Biochemist: Which surface of the target, serine O-acetyltransferase from Pseudokineococcus marinus, does this nanobody cover?

The target sequence is: MVHPSVRIGAGVTLYHRVTLGVRGGHQGPTLEDDVYVGTGAAVLGPVQLGAGCSVGANAVVVRDVEPGATAVGVPSHGRDRG

The starting nanobody is: QVQLVESGGGLVQPGGSLRLSCAASGFTLSTYNTGWFRQDPGKEREFVAALNANTDRAAYADSVKGRFTISRDNAKNTLYLQMNNPKPEDTAVYYCARPGYSGGYGGYSPRAYWGQGTQVTVSS

This is the structural model for those sequences.
């Protein structure tokens, strides 16, 4: 599932059941070159996936991912972070 | 204990070449995304190059594409940056890194690891 506002760079790898969508707005993510997105991951909202980064299988990404970083897991909600 | 130690910096003439090395210990380079970043005094660090452990592909900042090459030697657990045709604007402190990610939860988020940096100066 890929929302029309999504922009995808060269050499991006998207595995099965990936969702690239919006989150409360009209703008989806931008994927820079050579990004890897693992099976079942969801990338939601106007976030930047930096060049060469990885999104782990079944991860939910709602914040920017720095170039070369690896995003795993799901965002925490309702916790006091101080 | 994870450590990254850069070496190979120095003075280079425009149009020459220089190879930076990053010796890694405490983890196996080929199993983590790793890369090179650089910083001018008074500016934020900028991305230079990364190797993606999932795809074995290299990614480069536009400013260095075609001039710089990232690679690794698994036997030596060492990451390299080959800097060809350097320009004065490439002058910076170069850092080797295993980048982190703050969007995860608790103690399962990958933390960032950085070397101390090595100075590269491209003479004018």
């Amino acid at each position: 599932m890929v929302h029309p506002s999504v922009r995808i760079g060269a050499g991006v790898t998207l595995y099965h059941r990936v969702t690239l969508g919006v989150r409360g707005g009209h703008q989806g993510p931008t994927l820079e070159d050579d990004v890897y997105v693992g099976t079942g991951a969801a990338v939601l909202g106007p976030v930047q996936l930096g060049a060469g980064c990885s999104v782990g299988a079944n991860a939910v990404v709602v914040r920017d991912v720095e170039p070369g970083a690896t995003a795993v897991g799901v965002p925490s909600h309702g916790r006091d972070r101080g | 204990q994870v450590q990254l130690v850069e070496s190979g910096g120095g003075l280079v003439q425009p149009g020459g070449s220089l190879r930076l090395s990053c010796a890694a210990s405490g983890f196996t380079l080929s199993t983590y995304n790793t890369g090179w970043f650089r910083q001018d005094p008074g500016k934020e660090r900028e991305f230079v190059a990364a190797l993606n452990a999932n795809t074995d592909r290299a990614a480069y900042a536009d400013s260095v594409k075609g001039r710089f090459t990232i690679s690794r030697d698994n036997a030596k657990n060492t990451l390299y940056l080959q800097m060809n045709n350097p320009k004065p604007e490439d002058t910076a402190v170069y850092y080797c890194a295993r980048p982190g990610y703050s969007g995860g939860y608790g103690g399962y988020s990958p933390r960032a690891y950085w070397g101390q940096g090595t100075q590269v100066t491209v003479s004018s």

Structural biologist: It covers a patch made largely of loops, around the target's D34 and Y36, A51 to S54, and V65 to G73. Numbering runs sequentially along each chain, without an antibody scheme. All structures and outcomes here are computed predictions, not experimental measurements. Each variant of the nanobody is compared with the parent, the best design up to that point.

Biochemist: What does P110→R in CDR3 do?

Structural biologist: Predicted binding is about unchanged, so the parent stays. The proline rests against the target's V72, whereas the arginine finds no lasting partner. The nanobody shifts, losing some contacts while its G104 gains a backbone hydrogen bond to that valine, so gains may offset losses.

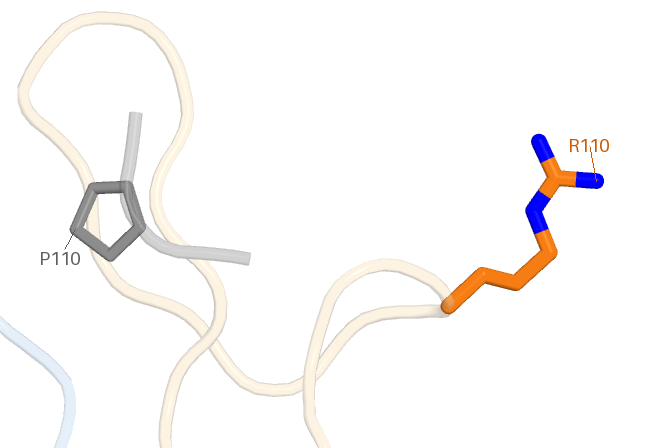
P110→R, with the old side chain gray and the new one orange; target residues, blue in close-ups, are too distant to appear here. In every panel, a dashed line is a polar contact in that particular model; the discussion ignores those that don't recur across predictions.

Biochemist: And A59→F in CDR2 with G103→D in CDR3?

Structural biologist: That variant is expected to be a much weaker binder. A59 fits against the target's D34 and A51, while G103 has no regular contact. The mutated nanobody cannot be placed reliably. A phenyl ring may be too bulky there, but the aspartate could also be responsible.

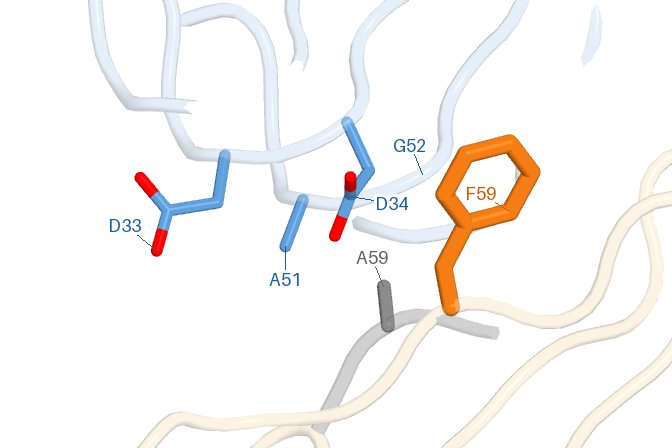
A59→F beside the target's D33, D34, A51 and G52.

Biochemist: How about P99→T and Y101→F, both in CDR3?

Structural biologist: They make a far poorer predicted binder. T99 keeps the proline's contacts with the target's G68 and A69 and adds a hydrogen bond to the G68 backbone. But where Y101 meets the target's V65, T70 and A71, F101 reaches only T70. The pose moves, and the binder's P110 leaves the target's V72. Neither mutation can be blamed separately.

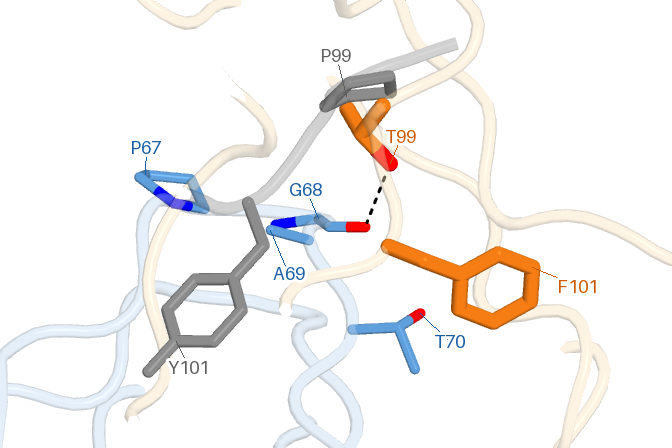
P99→T and Y101→F with the target's P67 through T70.

Biochemist: What comes of A50→G with A59→V in CDR2?

Structural biologist: A much weaker binder is expected. In the parent, A50 grazes the target's G68 and A59 sits against its D34 and A51; the variant has no dependable pose. Both substitutions at 59 add bulk, which suggests limited room, though each comes with another mutation.

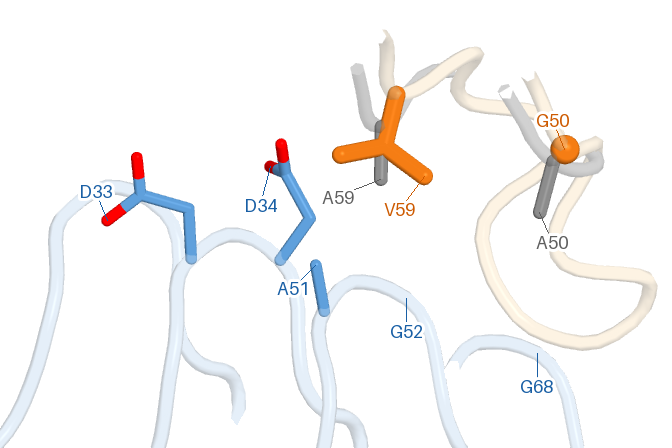
A50→G and A59→V near the target's D34, A51 and G68.

Biochemist: Staying in CDR2, what about N52→T and N54→G?

Structural biologist: This is a far poorer predicted binder. Both asparagines hydrogen-bond to the target's S54. N52 also bonds to the target backbone at G52 and C53, and N54 lies against the target's Y36. No convincing arrangement emerges without them, plausibly because threonine and glycine cannot reproduce the amides' bonding.

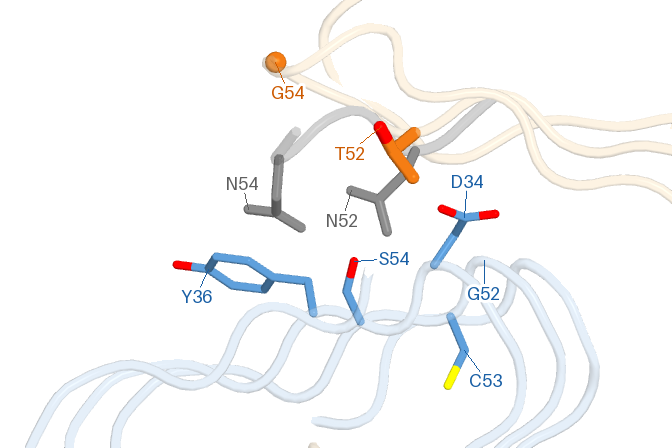
N52→T and N54→G by the target's Y36, G52, C53 and S54.

Biochemist: What happens with N33→I in CDR1?

Structural biologist: The variant is expected to be a far weaker binder. N33 bridges two target segments, hydrogen-bonding to S54 and the backbone of G52 and G68. Isoleucine is similar in size, but its side chain cannot form hydrogen bonds, which probably explains why the pose becomes uncertain.

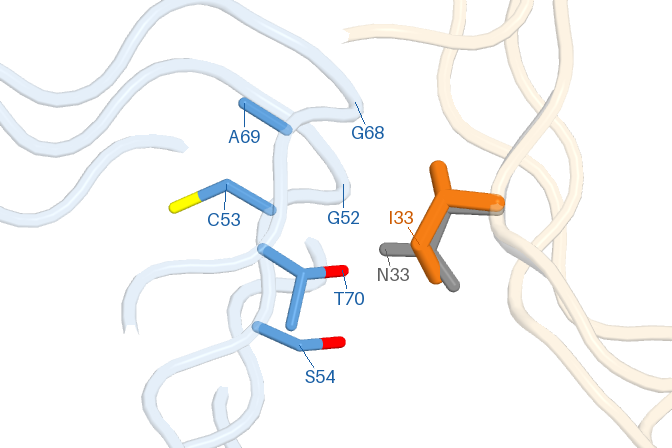
N33→I among the target's G52 through S54 and G68 through T70.

Biochemist: And G104→K with Y105→W in CDR3?

Structural biologist: This one is a better predicted binder and becomes the parent. Before, G104 only brushes the target's V72, and Y105 lies on its G73. In the shifted pose, K104 rests against the target's E66. W105 covers the target's E66, G68 and A69, hydrogen-bonding to E66 through its own backbone and also to the backbone of P67.

The binder's Y101 and G103 gain backbone-to-backbone bonds with the target's V72 and E66, respectively, although its N33, F47 and A59 lose some contact. The broad indole may anchor the loop, and lysine may suit the acidic glutamate, but this variant cannot divide the credit.

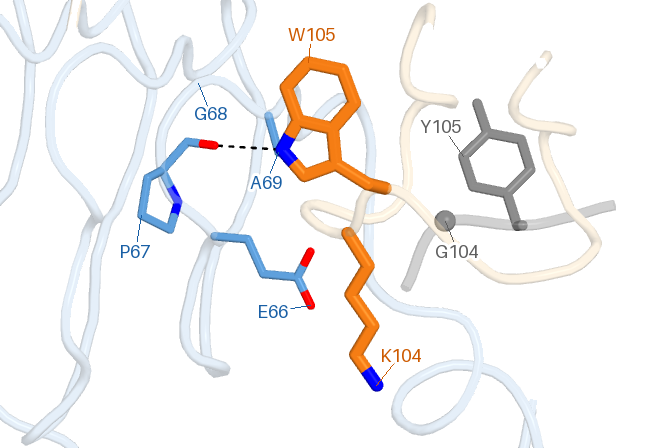
G104→K and Y105→W with the target's E66 through A69.

Biochemist: What does S109→D in CDR3 do?

Structural biologist: It is expected to make a stronger binder, and is carried forward with K104 and W105. Neither serine nor aspartate touches the target consistently, and the binder's Y101 loses its packing against the target's T70. The contacts do not explain the gain.

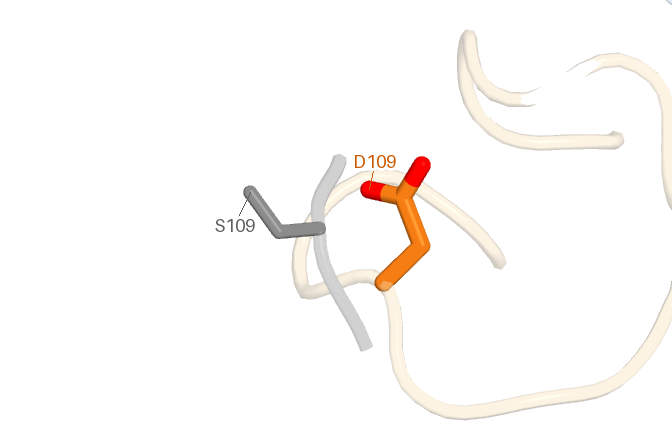
S109→D, with no target residue near enough to show.

Biochemist: How does Y101→R fare?

Structural biologist: It is a comparable predicted binder, so the parent keeps its tyrosine. Both residues pair their backbone with the target's V72 and lie against it. Arginine's long aliphatic stem can apparently stand in for the ring.

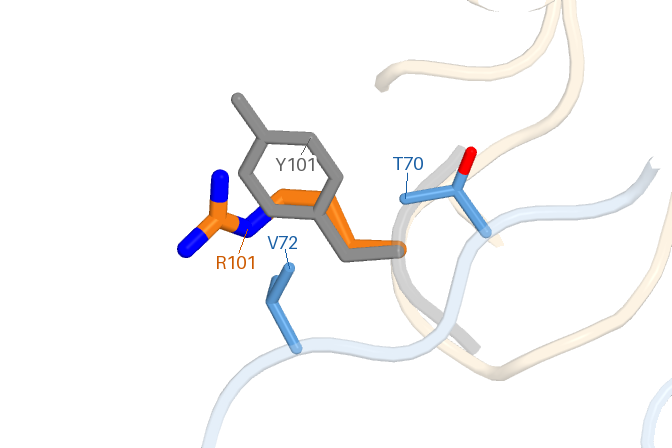
Y101→R beside the target's T70 and V72.

Biochemist: What about K104→I together with W105→Y?

Structural biologist: The result is a much poorer predicted binder. Both positions leave the target's E66, with I104 moving to the target's V62 and Y105 to its P75. The backbone bonds from the binder's Y101 to the target's V72 and from G103 to E66 disappear. Some starting contacts return in the new pose, but seemingly cannot compensate.

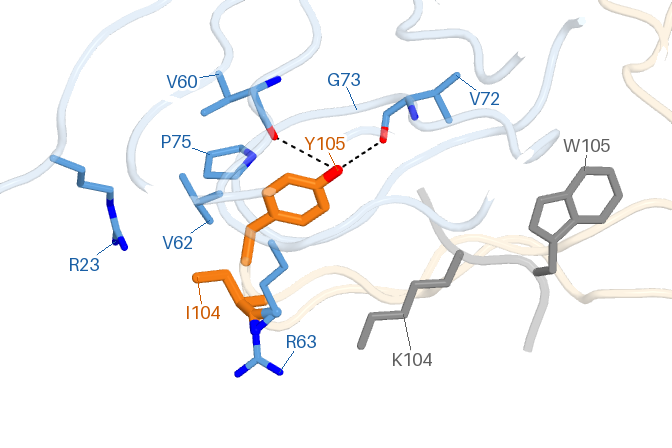
K104→I and W105→Y with target residues including V62, R63 and P75.

Biochemist: And Y101→S?

Structural biologist: That is expected to be a much weaker binder. Serine keeps the backbone hydrogen bond to the target's V72 but no longer packs against it. Taken with the arginine variant, this suggests that the position needs a side chain long enough to cover the valine.

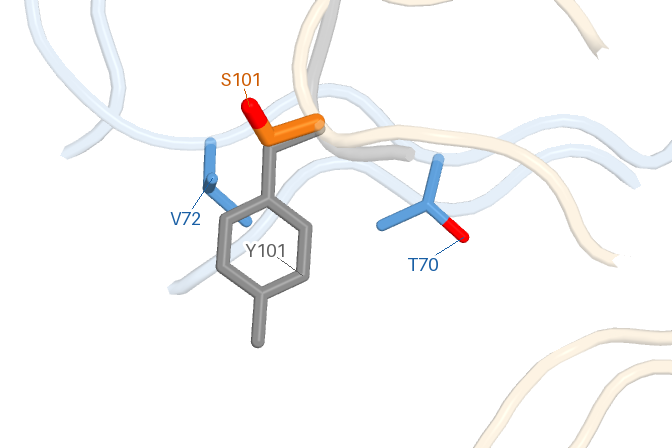
Y101→S beside the target's T70 and V72.

Biochemist: What if Y101→D is combined with W105→Y?

Structural biologist: The pair gives a far poorer predicted binder. D101 retains both kinds of contact with the target's V72. Y105 still bonds to the target's E66 and lies over G68 and A69, but stops packing against E66 and trades the bond to P67 for one to G68. The binder's R57 also loses packing with the target's D34. A smaller ring, or a carboxylate beside valine, could be costly; these modest changes do not say which.

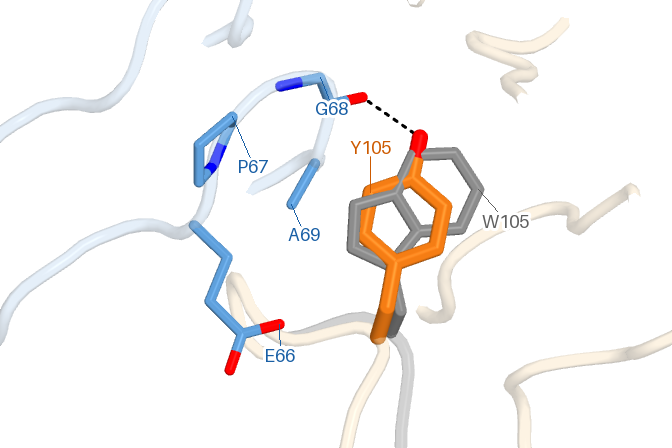
W105→Y with the target's E66 through A69.

Biochemist: Back in CDR2, what does D56→G do?

Structural biologist: Expected binding stays level, and the mutation is not kept. Neither residue has a persistent target contact, which fits the lack of effect.

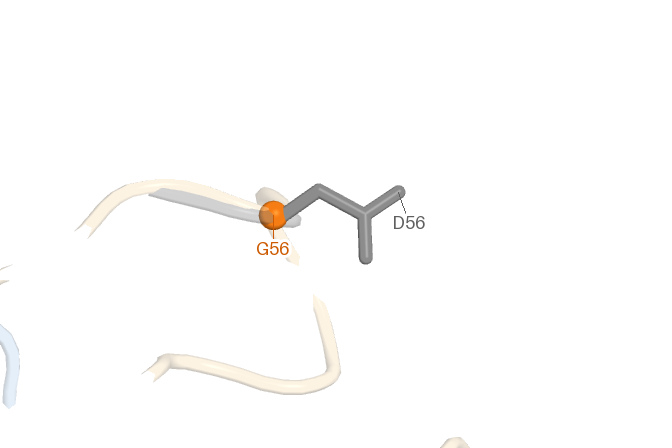
D56→G, with no target residue close enough to appear.

Biochemist: How about G100→P and G103→A in CDR3?

Structural biologist: This variant is expected to be a far weaker binder. G100 only skims the target's T70, whereas P100 bonds to its backbone and touches the target's E66. However, A103 loses the glycine's backbone bonds to both residues and merely grazes the target's V72, whose backbone bond with the binder's Y101 breaks as the pose shifts. The loop may need backbone angles that glycine adopts most easily, at either position.

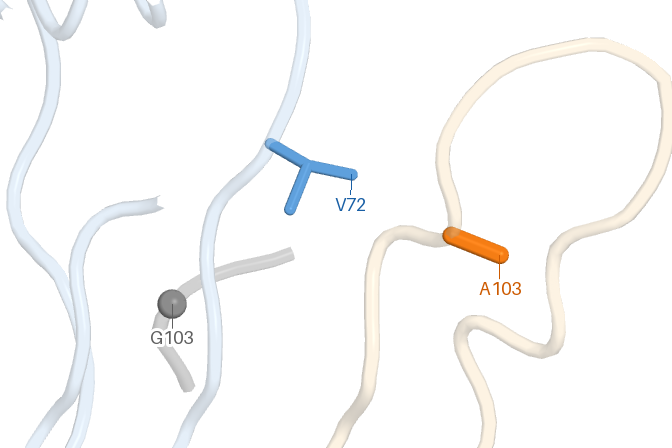
G103→A near the target's V72.

Biochemist: And R57→K in CDR2 with G100→T in CDR3?

Structural biologist: It is a much poorer predicted binder. R57 lies against the target's D34 and forms a salt bridge with it, but K57 makes only glancing contact with the target's G11 and D34. T100, like the glycine, hardly meets the target. The pose changes, and the binder's G103 loses its bond to the target's E66. Lysine may be unable to match arginine's forked geometry, or threonine may distort CDR3.

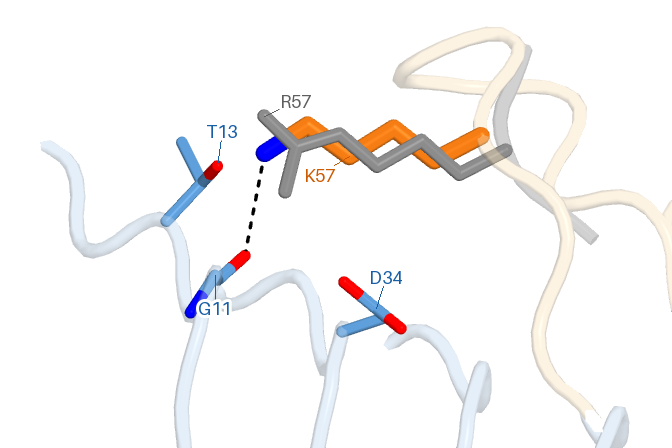
R57→K with the target's G11, T13 and D34.

Biochemist: What follows from N52→R in CDR2 and K104→R in CDR3?

Structural biologist: A far weaker binder is predicted. In the parent, N52 bonds to the target's G52, C53 and S54, and K104 touches its E66. The variant has no trustworthy placement. Arginine may overfill the asparagine's site, though neither mutation is isolated.

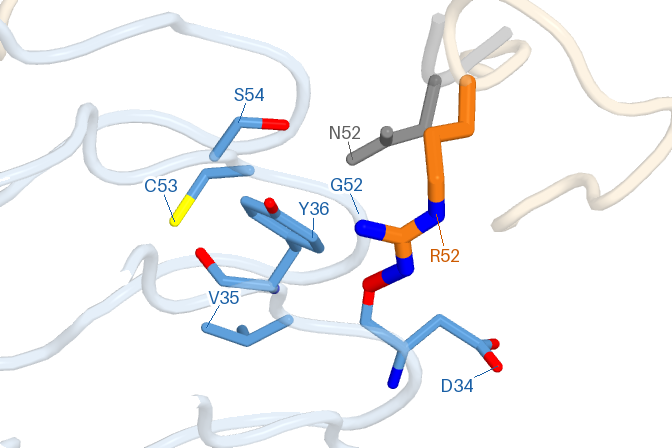
N52→R among the target's D34 through Y36 and G52 through S54.

Biochemist: What does W105→I do?

Structural biologist: It yields a much poorer predicted binder. The tryptophan's contacts along the target's E66 to A69 give way to a faint touch on the target's R63. Some starting contacts return, but the binder's Y101 loses its backbone bond to the target's V72. Hydrophobicity alone appears insufficient: the flat, hydrogen-bonding indole probably helps position the loop.

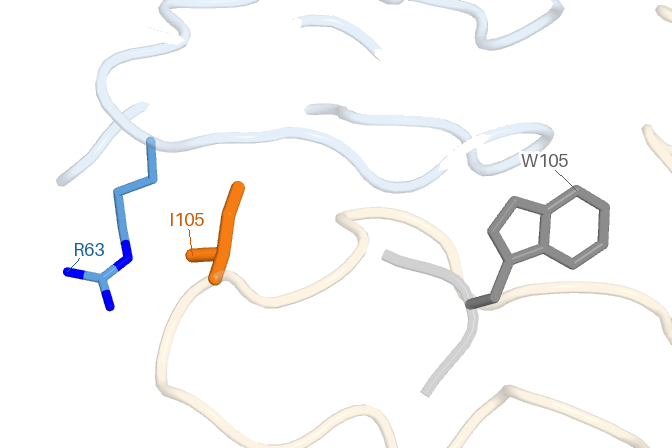
W105→I near the target's R63.

Biochemist: Which design is best overall?

Structural biologist: The one carrying G104→K, Y105→W and S109→D. It is expected to be a much stronger binder than the starting nanobody, with moderate confidence in the modelled interface.

Its sequence is: QVQLVESGGGLVQPGGSLRLSCAASGFTLSTYNTGWFRQDPGKEREFVAALNANTDRAAYADSVKGRFTISRDNAKNTLYLQMNNPKPEDTAVYYCARPGYSGKWGGYDPRAYWGQGTQVTVSS

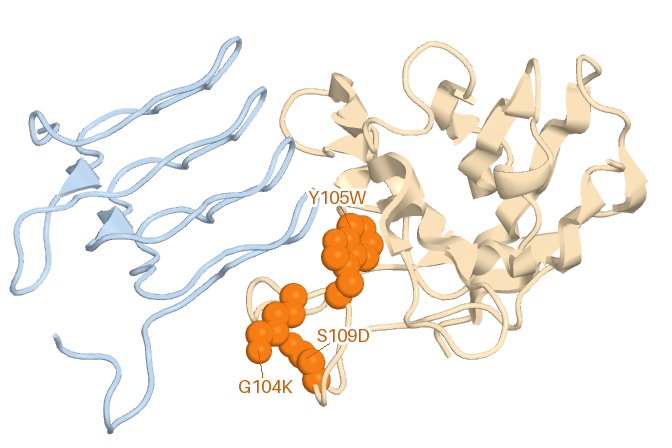
The final complex, with the target pale blue, the binder pale orange and the side chains of G104→K, Y105→W and S109→D as orange spheres.

Biochemist: So what does this target want from a binder?

Structural biologist: The predictions favor hydrogen bonds to its exposed loop backbone, supported by close packing. The binder's N33, N52 and N54 supply compact amides around the target's S54. Its R57 pairs with the target's D34, and its small A59 fits against the target's A51.

In CDR3, they favor tryptophan at 105 over the target's E66 to A69, lysine at 104, and a long side chain at 101, tyrosine or arginine, against the target's V72. Glycines at 100 and 103 seem to permit the loop's backbone pairing, and aspartate at 109 helps for no evident structural reason.

The clearest things to avoid are isoleucine at 33 or 105 and serine at 101. The predictions also discourage enlarging the binder's A59 or replacing its N52, N54, R57, G100 or G103, although that evidence comes only from paired mutations.